Student: The target is CutA, a putative divalent ion tolerance protein from Nitrobacteraceae: MADDVCIVMTTVTTPEQAKALARAVVDARLAACAQTLPISSCYRWEGKVVEDGEQMILFKTRTDQFAVLEVLLLELHPYDTPEIIRLPVDGVGEKYRAWLMGEVG

The starting minibinder is: SIFVKVVRLDDPGESEEMKEVARKIIEALQRMGKSKFRYRGGEGREISVRVVPRGGKPLPVLVVITNAPPEEAFEMLKEALEGVEADEARQ

Predicted complex (target, then binder):
Amino acid sequence: MADDVCIVMTTVTTPEQAKALARAVVDARLAACAQTLPISSCYRWEGKVVEDGEQMILFKTRTDQFAVLEVLLLELHPYDTPEIIRLPVDGVGEKYRAWLMGEVG
Amino acid sequence: SIFVKVVRLDDPGESEEMKEVARKIIEALQRMGKSKFRYRGGEGREISVRVVPRGGKPLPVLVVITNAPPEEAFEMLKEALEGVEADEARQ
């Protein structure tokens, strides 16, 4: 069943921050994989619309790791109000799922 | 640089010594109604520990975060345990 796999998404500012956070999470076995993308963000902040370049990180992990992963992210994240979003996964390729489940926990 | 360790008490691959220290920290913090503790050692070393419940599991994990190198982390964790126990004794 794919409901035991999830993606956890967060956003940081610099590639260096993304690399450090990704390494810490994967080394702690809280995610099997962390993928980083440069993004353009547009959002409301303090009453106005702001545009920034940021780094999005996608962690591929087990659903049962989210509570611990969130705690680690809150501790290590450079932002005061970090984006931490869990995305449920409907389906995952069987070979990838087997690998992921063995690399987490 | 930062070293992170998640100690899972039900992990047969984790050393018994590590699990015992983590268990004592978890139990002491829980008796004090706390979920975290920070210890500052010499030379700018520090270690923080946090008790984190797992959804659907009876046992929490201990999240260990330190700027000590991995080979020194267990000794710092034992010092953190002593610090937690000293705090508990002062209550």

How does it sit?

Tutor: All structures and outcomes here are computed rather than measured, so real binding may differ. The binder lays its strands across a largely helical, hydrophobic patch. Its Val4 meets target Ala28 and Leu72, its Val6 target Leu30 and Val68, and its Val52 target Val68 and Val71. Binder Val61 also touches target Val68, while binder Ile65 lies against target Leu72, Glu75 and Leu76. Binder Arg8 and Arg50 add polar contacts.

Student: What happens with tyrosine in place of binder Arg50?

Tutor: Predicted binding is about the same, and the starting design remains the incumbent, the best so far. Both side chains rest on target Val71, and a salt bridge to target Glu75 becomes a hydrogen bond, so the charge seems dispensable. Elsewhere, binder Arg8 and Ile65 lose target Arg29 and Leu76, respectively.

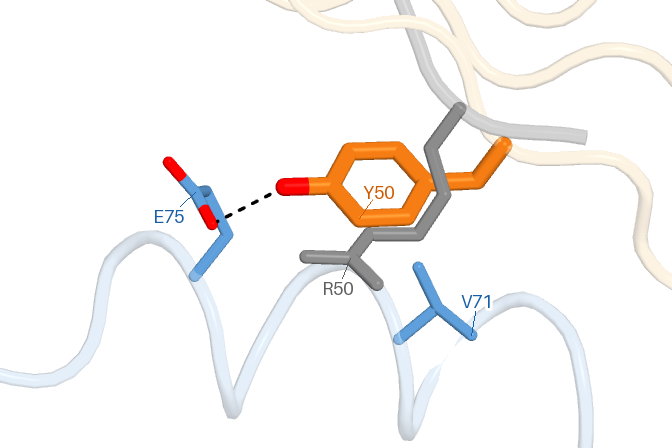
Tyrosine (orange, new) in place of binder Arg50 (gray, old), with target Val71 and Glu75 (blue). In every panel, a dashed line is a polar contact in that particular model; the text counts only contacts that most of the models share.

Student: And histidine in place of binder Arg8?

Tutor: That design underperforms in silico. Arginine hydrogen-bonds to the target's Gln65 and to the backbone of its Arg29, and touches its Gly105. Histidine may be too short to do the same, though the variant cannot be placed reliably.

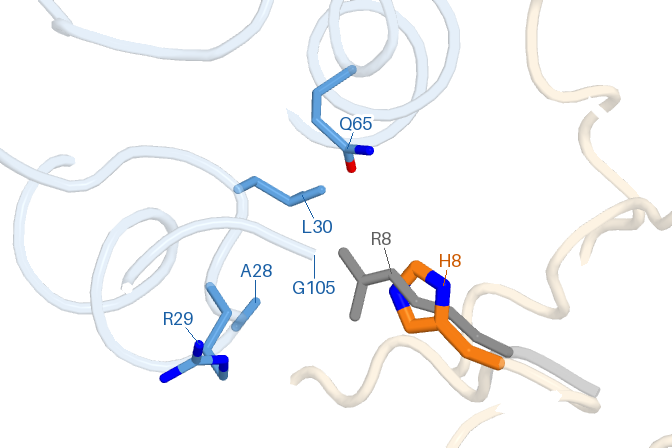
Histidine in place of binder Arg8, with target Ala28, Arg29, Leu30, Gln65 and Gly105.

Student: What about methionine in place of binder Val52, isoleucine in place of Val63 and histidine in place of Ile65?

Tutor: Together they are predicted to diminish binding. Binder Val52 and Ile65 cover hydrophobic surface, while Val63 only grazes target Val68 and Leu72. That packing may be disturbed, but the new arrangement is uncertain and no single mutation can be blamed.

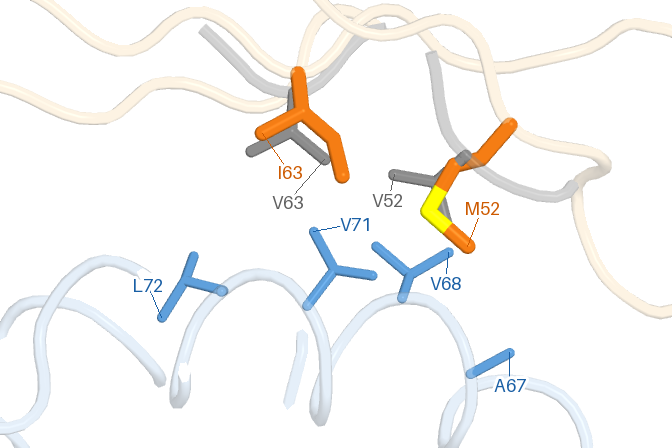
Methionine and isoleucine in place of binder Val52 and Val63, with target Ala67, Val68, Val71 and Leu72.

Student: How does arginine in place of binder Ile65 fare?

Tutor: It is about level with the incumbent in silico and is not kept. Arginine gives up target Leu72 and Leu76 but forms a salt bridge with Glu75, which may compensate. Binder Val4 picks up target Leu76 and binder Val63 target Val71, while binder Val6 loses target Leu30.

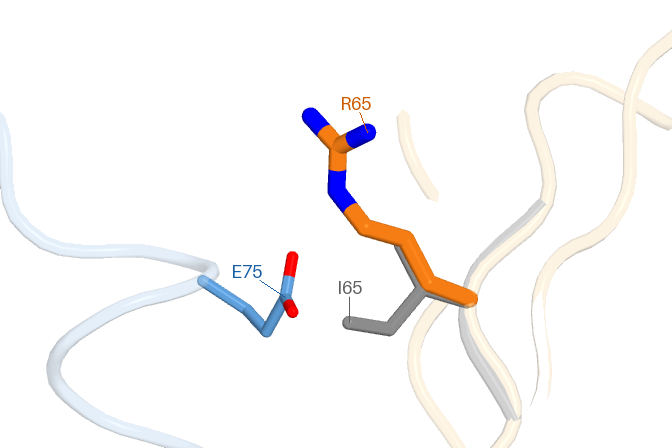
Arginine in place of binder Ile65, with target Glu75 and the old binder laid onto the new pose.

Student: Suppose the binder has isoleucine in place of both Val6 and Arg8, and glutamine in place of Val52?

Tutor: The combination underperforms the incumbent in silico, and its position on the target is unclear. Isoleucine cannot make the side-chain hydrogen bonds of binder Arg8, and glutamine brings a polar amide to where valine meets target Val68 and Val71. Either could hurt, as could extra bulk at binder position 6 beside target Leu30, but their effects cannot be separated.

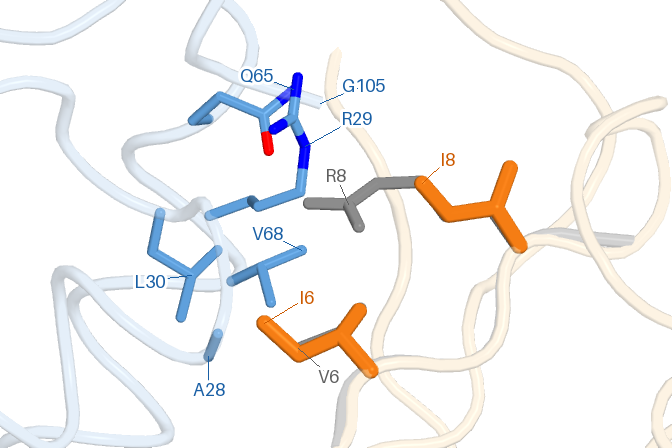
Isoleucines in place of binder Val6 and Arg8, laid onto the earlier design's pose, with target Arg29, Leu30, Gln65, Val68 and Gly105.

Student: And glutamate in place of binder Ile65?

Tutor: This is a poorer predicted binder, with no dependable pose. Since arginine is tolerated here, losing isoleucine's hydrophobic contact with target Leu72 and Leu76 seems an incomplete explanation. Repulsion from the negatively charged target Glu75 is a plausible cause.

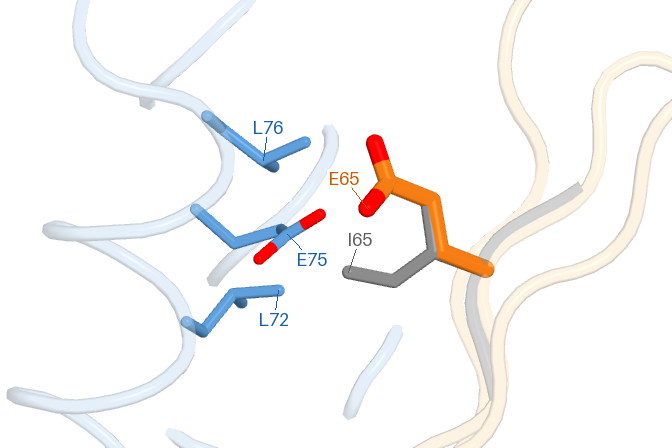
Glutamate in place of binder Ile65, laid onto the earlier design's pose, with target Leu72, Glu75 and Leu76.

Student: What does leucine in place of binder Val63 do?

Tutor: It is predicted to boost binding greatly, and this design becomes the incumbent. From the binder's fourth strand, valine only brushes target Val68 and Leu72, whereas leucine settles against target Val71 and Leu72. Leucine is also hydrophobic but reaches one carbon farther, so it probably fills a gap between the strand and the target helix.

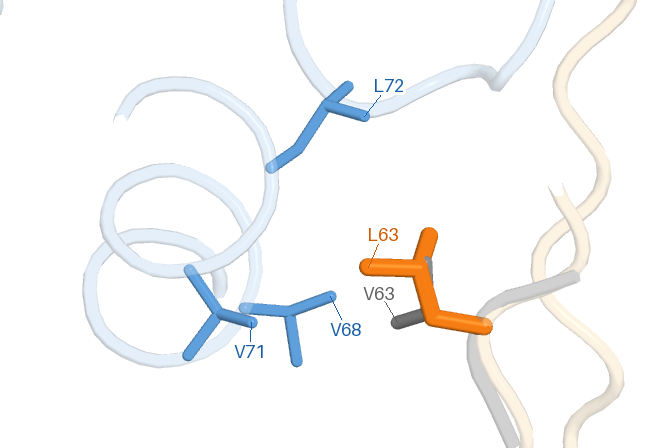
Leucine in place of binder Val63, with target Val68, Val71 and Leu72.

Student: With Leu63 carried forward, what about tryptophan in place of binder Val52?

Tutor: That makes a far poorer predicted binder. Valine, on the third strand, sits against target Val68 and Val71, while the tryptophan variant has no reliable placement. The large indole ring may not fit in that space and could hold the neighbouring side chains away from the target.

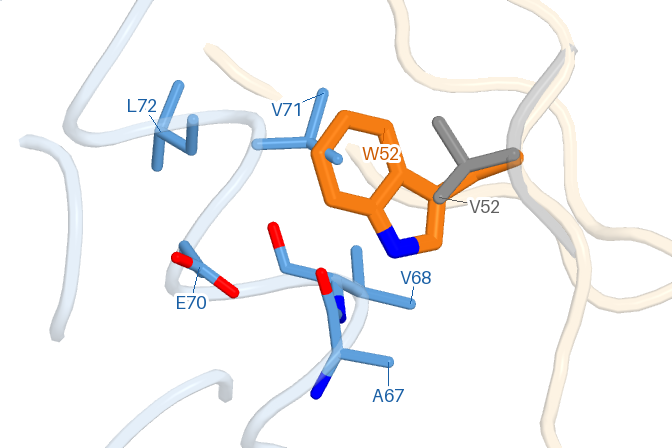
Tryptophan in place of binder Val52, laid onto the earlier design's pose, with target Ala67, Val68, Glu70, Val71 and Leu72.

Student: How about valine in place of binder Arg8, glutamine in place of Val52 and alanine in place of Leu63?

Tutor: In silico, the design underperforms by a wide margin, and how it would dock is uncertain. In the incumbent, binder Arg8 hydrogen-bonds to target Gln65, while binder Val52 and Leu63 together cover target Val68, Val71 and Leu72. Valine cannot supply that hydrogen bond, glutamine is polar and alanine is short. Each is a plausible cost, but their shares are unknown.

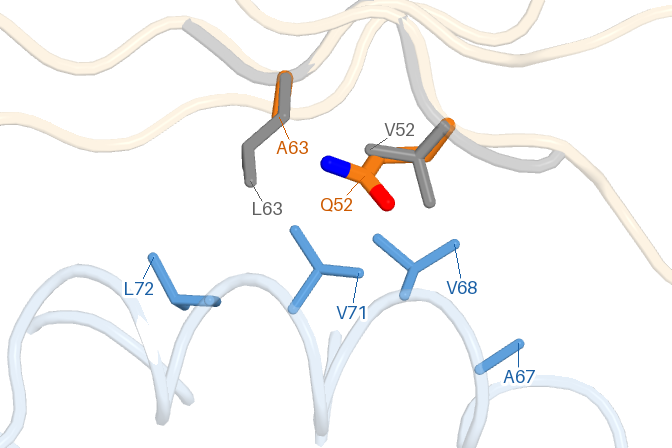
Glutamine and alanine in place of binder Val52 and Leu63, laid onto the earlier design's pose, with target Ala67, Val68, Val71 and Leu72.

Student: What comes of tryptophan in place of binder Val4?

Tutor: The mutation is predicted to diminish binding sharply. Valine, on the first strand, nestles against target Ala28 and Leu72. Tryptophan is probably too bulky for that spot, although there is no trustworthy pose in which to check.

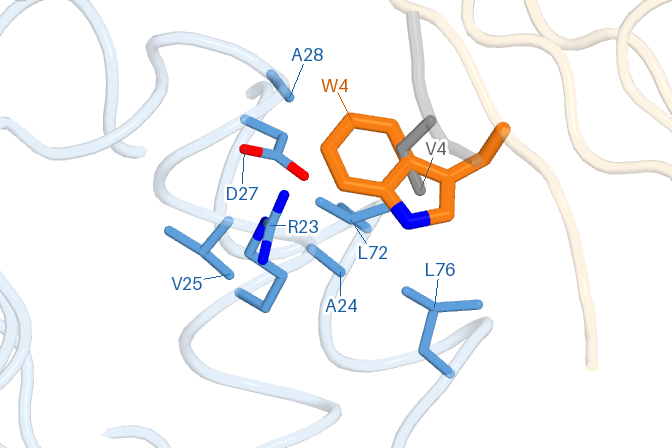
Tryptophan in place of binder Val4, with target residues including Ala24, Ala28, Leu72 and Leu76.

Student: And proline in place of binder Gly55?

Tutor: This design outperforms the incumbent in silico and replaces it. Glycine, in a binder loop, hardly reaches target Ala67, whereas the proline ring rests against it. That small hydrophobic contact may account for the gain. Proline also restricts the backbone, so it could help by steadying the loop.

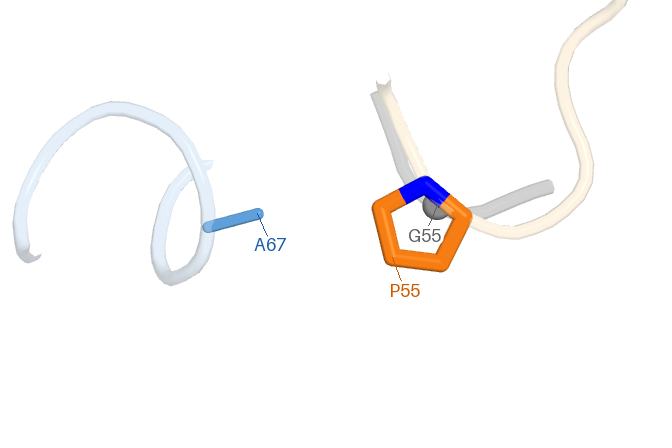
Proline in place of binder Gly55, with target Ala67.

Student: On top of Leu63 and Pro55, what about threonine in place of binder Ser48, glutamine in place of Arg54 and phenylalanine in place of Met76?

Tutor: The result is a better predicted binder, and all three mutations pass into the incumbent. Their own contacts do not explain it. Binder position 48 only skims target Glu75 either way, position 54 trades a glancing contact with target Val68 for one with Gln65, and position 76 has no lasting contact with the target. Elsewhere, binder Arg50 gains packing against target Val71, and binder Lys57 forms a salt bridge with target Asp64. The benefit may therefore be indirect, and no one mutation can be credited.

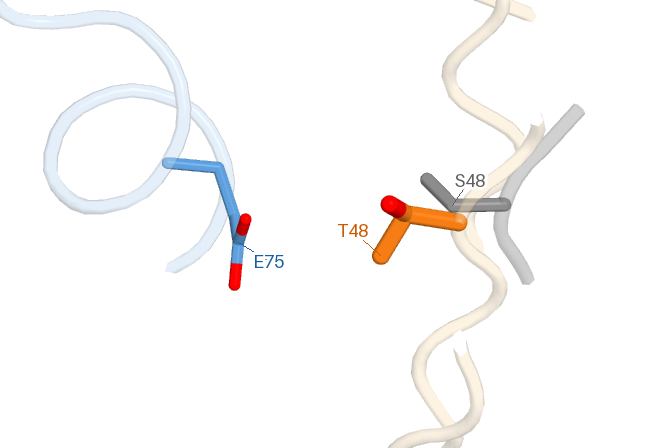
Threonine in place of binder Ser48, with target Glu75.

Student: What happens with glutamate in place of binder Pro12?

Tutor: Predicted binding is essentially unchanged, so the incumbent stays. Neither residue keeps up any contact with the target from this loop, which probably leaves the new charge with no partner to attract or repel across the interface.

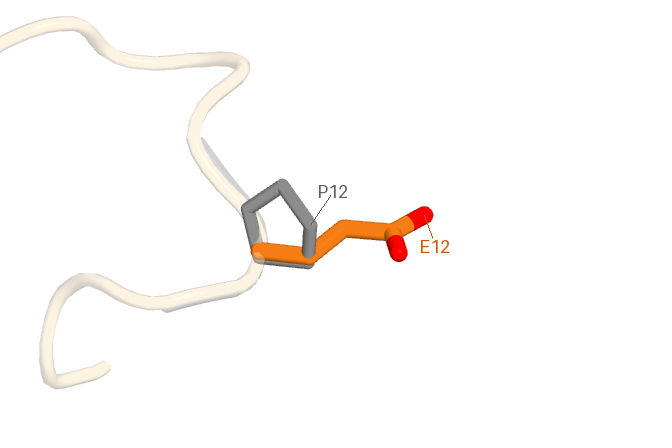
Glutamate in place of binder Pro12, with no target residue close enough to be drawn.

Student: And valine in place of binder Phe3?

Tutor: The two designs are roughly tied in silico, and phenylalanine is retained. Although it is next to binder Val4, this position does not engage the target with either residue, consistent with the way side chains alternate between the faces of a strand. Binder Arg50 gains packing against target Glu75, with no evident benefit.

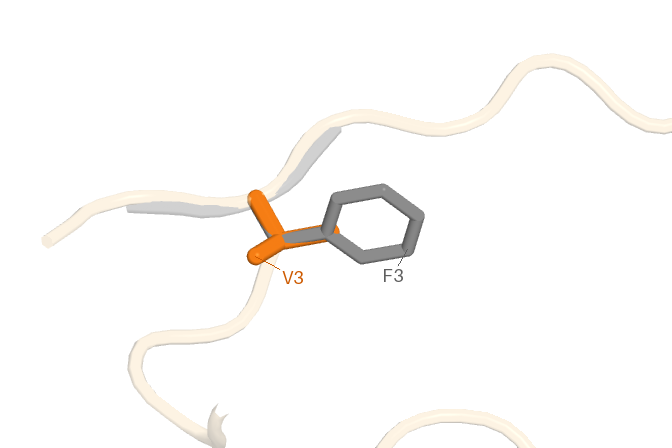
Valine in place of binder Phe3, with no target residue near enough to be shown.

Student: How does alanine in place of binder Gly83 compare?

Tutor: It is a comparable predicted binder and is not carried forward. Alanine generally suits a helix better than glycine, but this site in the binder's second helix has no persistent contact with the target before or after.

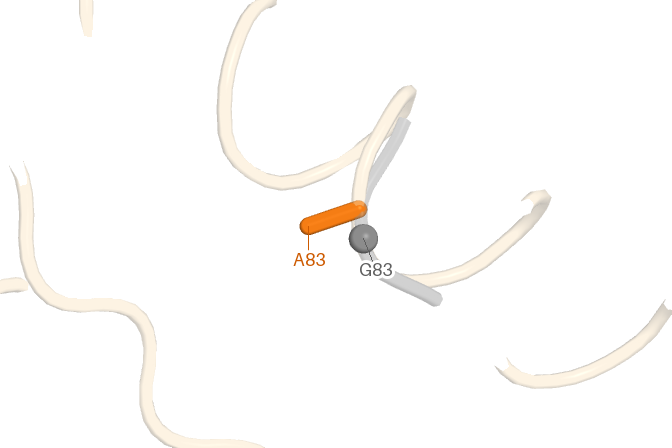
Alanine in place of binder Gly83, with no target residue within drawing range.

Student: What about methionine in place of binder Val4?

Tutor: It underperforms heavily in silico. Methionine keeps valine's contacts with target Ala28 and Leu72 and also reaches Ala24. Binder Arg50 gains packing against target Glu75, and binder Gln54 a hydrogen bond to target Gln65. However, binder Ile65 loses target Leu72, and binder Lys57 comes near the like charge of target Arg62. The longer side chain may shift the binder into a poorer fit despite the added contacts, which agrees with the result for tryptophan here.

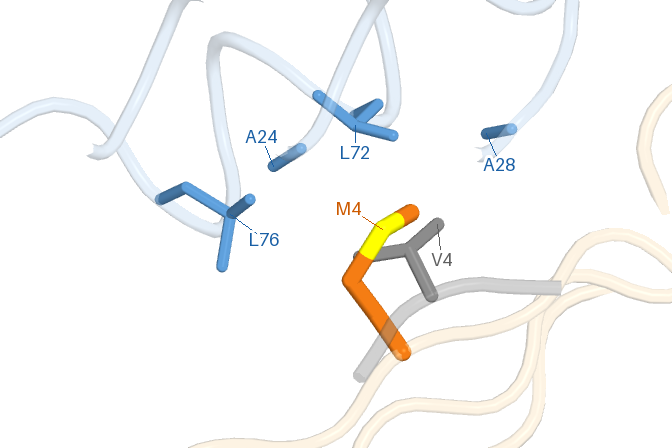
Methionine in place of binder Val4, with target Ala24, Ala28, Leu72 and Leu76.

Student: Which design is best overall?

Tutor: The one carrying Thr48, Gln54, Pro55, Leu63 and Phe76, which far outperforms the starting design in silico and has a confidently predicted interface. Its sequence is: SIFVKVVRLDDPGESEEMKEVARKIIEALQRMGKSKFRYRGGEGREITVRVVPQPGKPLPVLLVITNAPPEEAFEFLKEALEGVEADEARQ

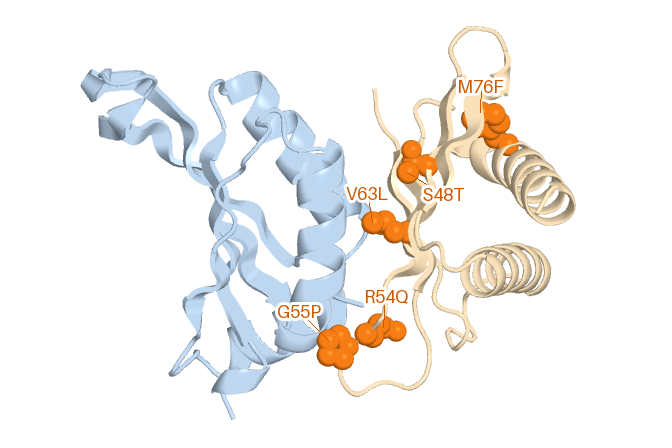
The whole final complex, with the target pale blue, the binder pale orange and the side chains that differ from the start as orange spheres.

Student: So what does this target want from a binder?

Tutor: The predictions favor hydrophobic side chains of closely matched size over target Ala28, Leu30, Val68, Val71 and Leu72. The binder supplies valines at 4, 6, 52 and 61, isoleucine at 65 and leucine at 63, where the extra reach gives the largest predicted gain. Proline at 55 extends the contact to target Ala67.

Around that patch, they favor complementary polar groups. Binder Arg8 hydrogen-bonds to target Gln65, binder Lys57 pairs with target Asp64, and binder Lys36, Arg38 and Arg50 form salt bridges with target Glu75. Tyrosine at 50 and arginine at 65 are each tolerated in the starting design.

The predictions disfavor tryptophan or methionine at binder position 4, tryptophan at 52, histidine at 8 and a negative charge at 65, beside target Glu75.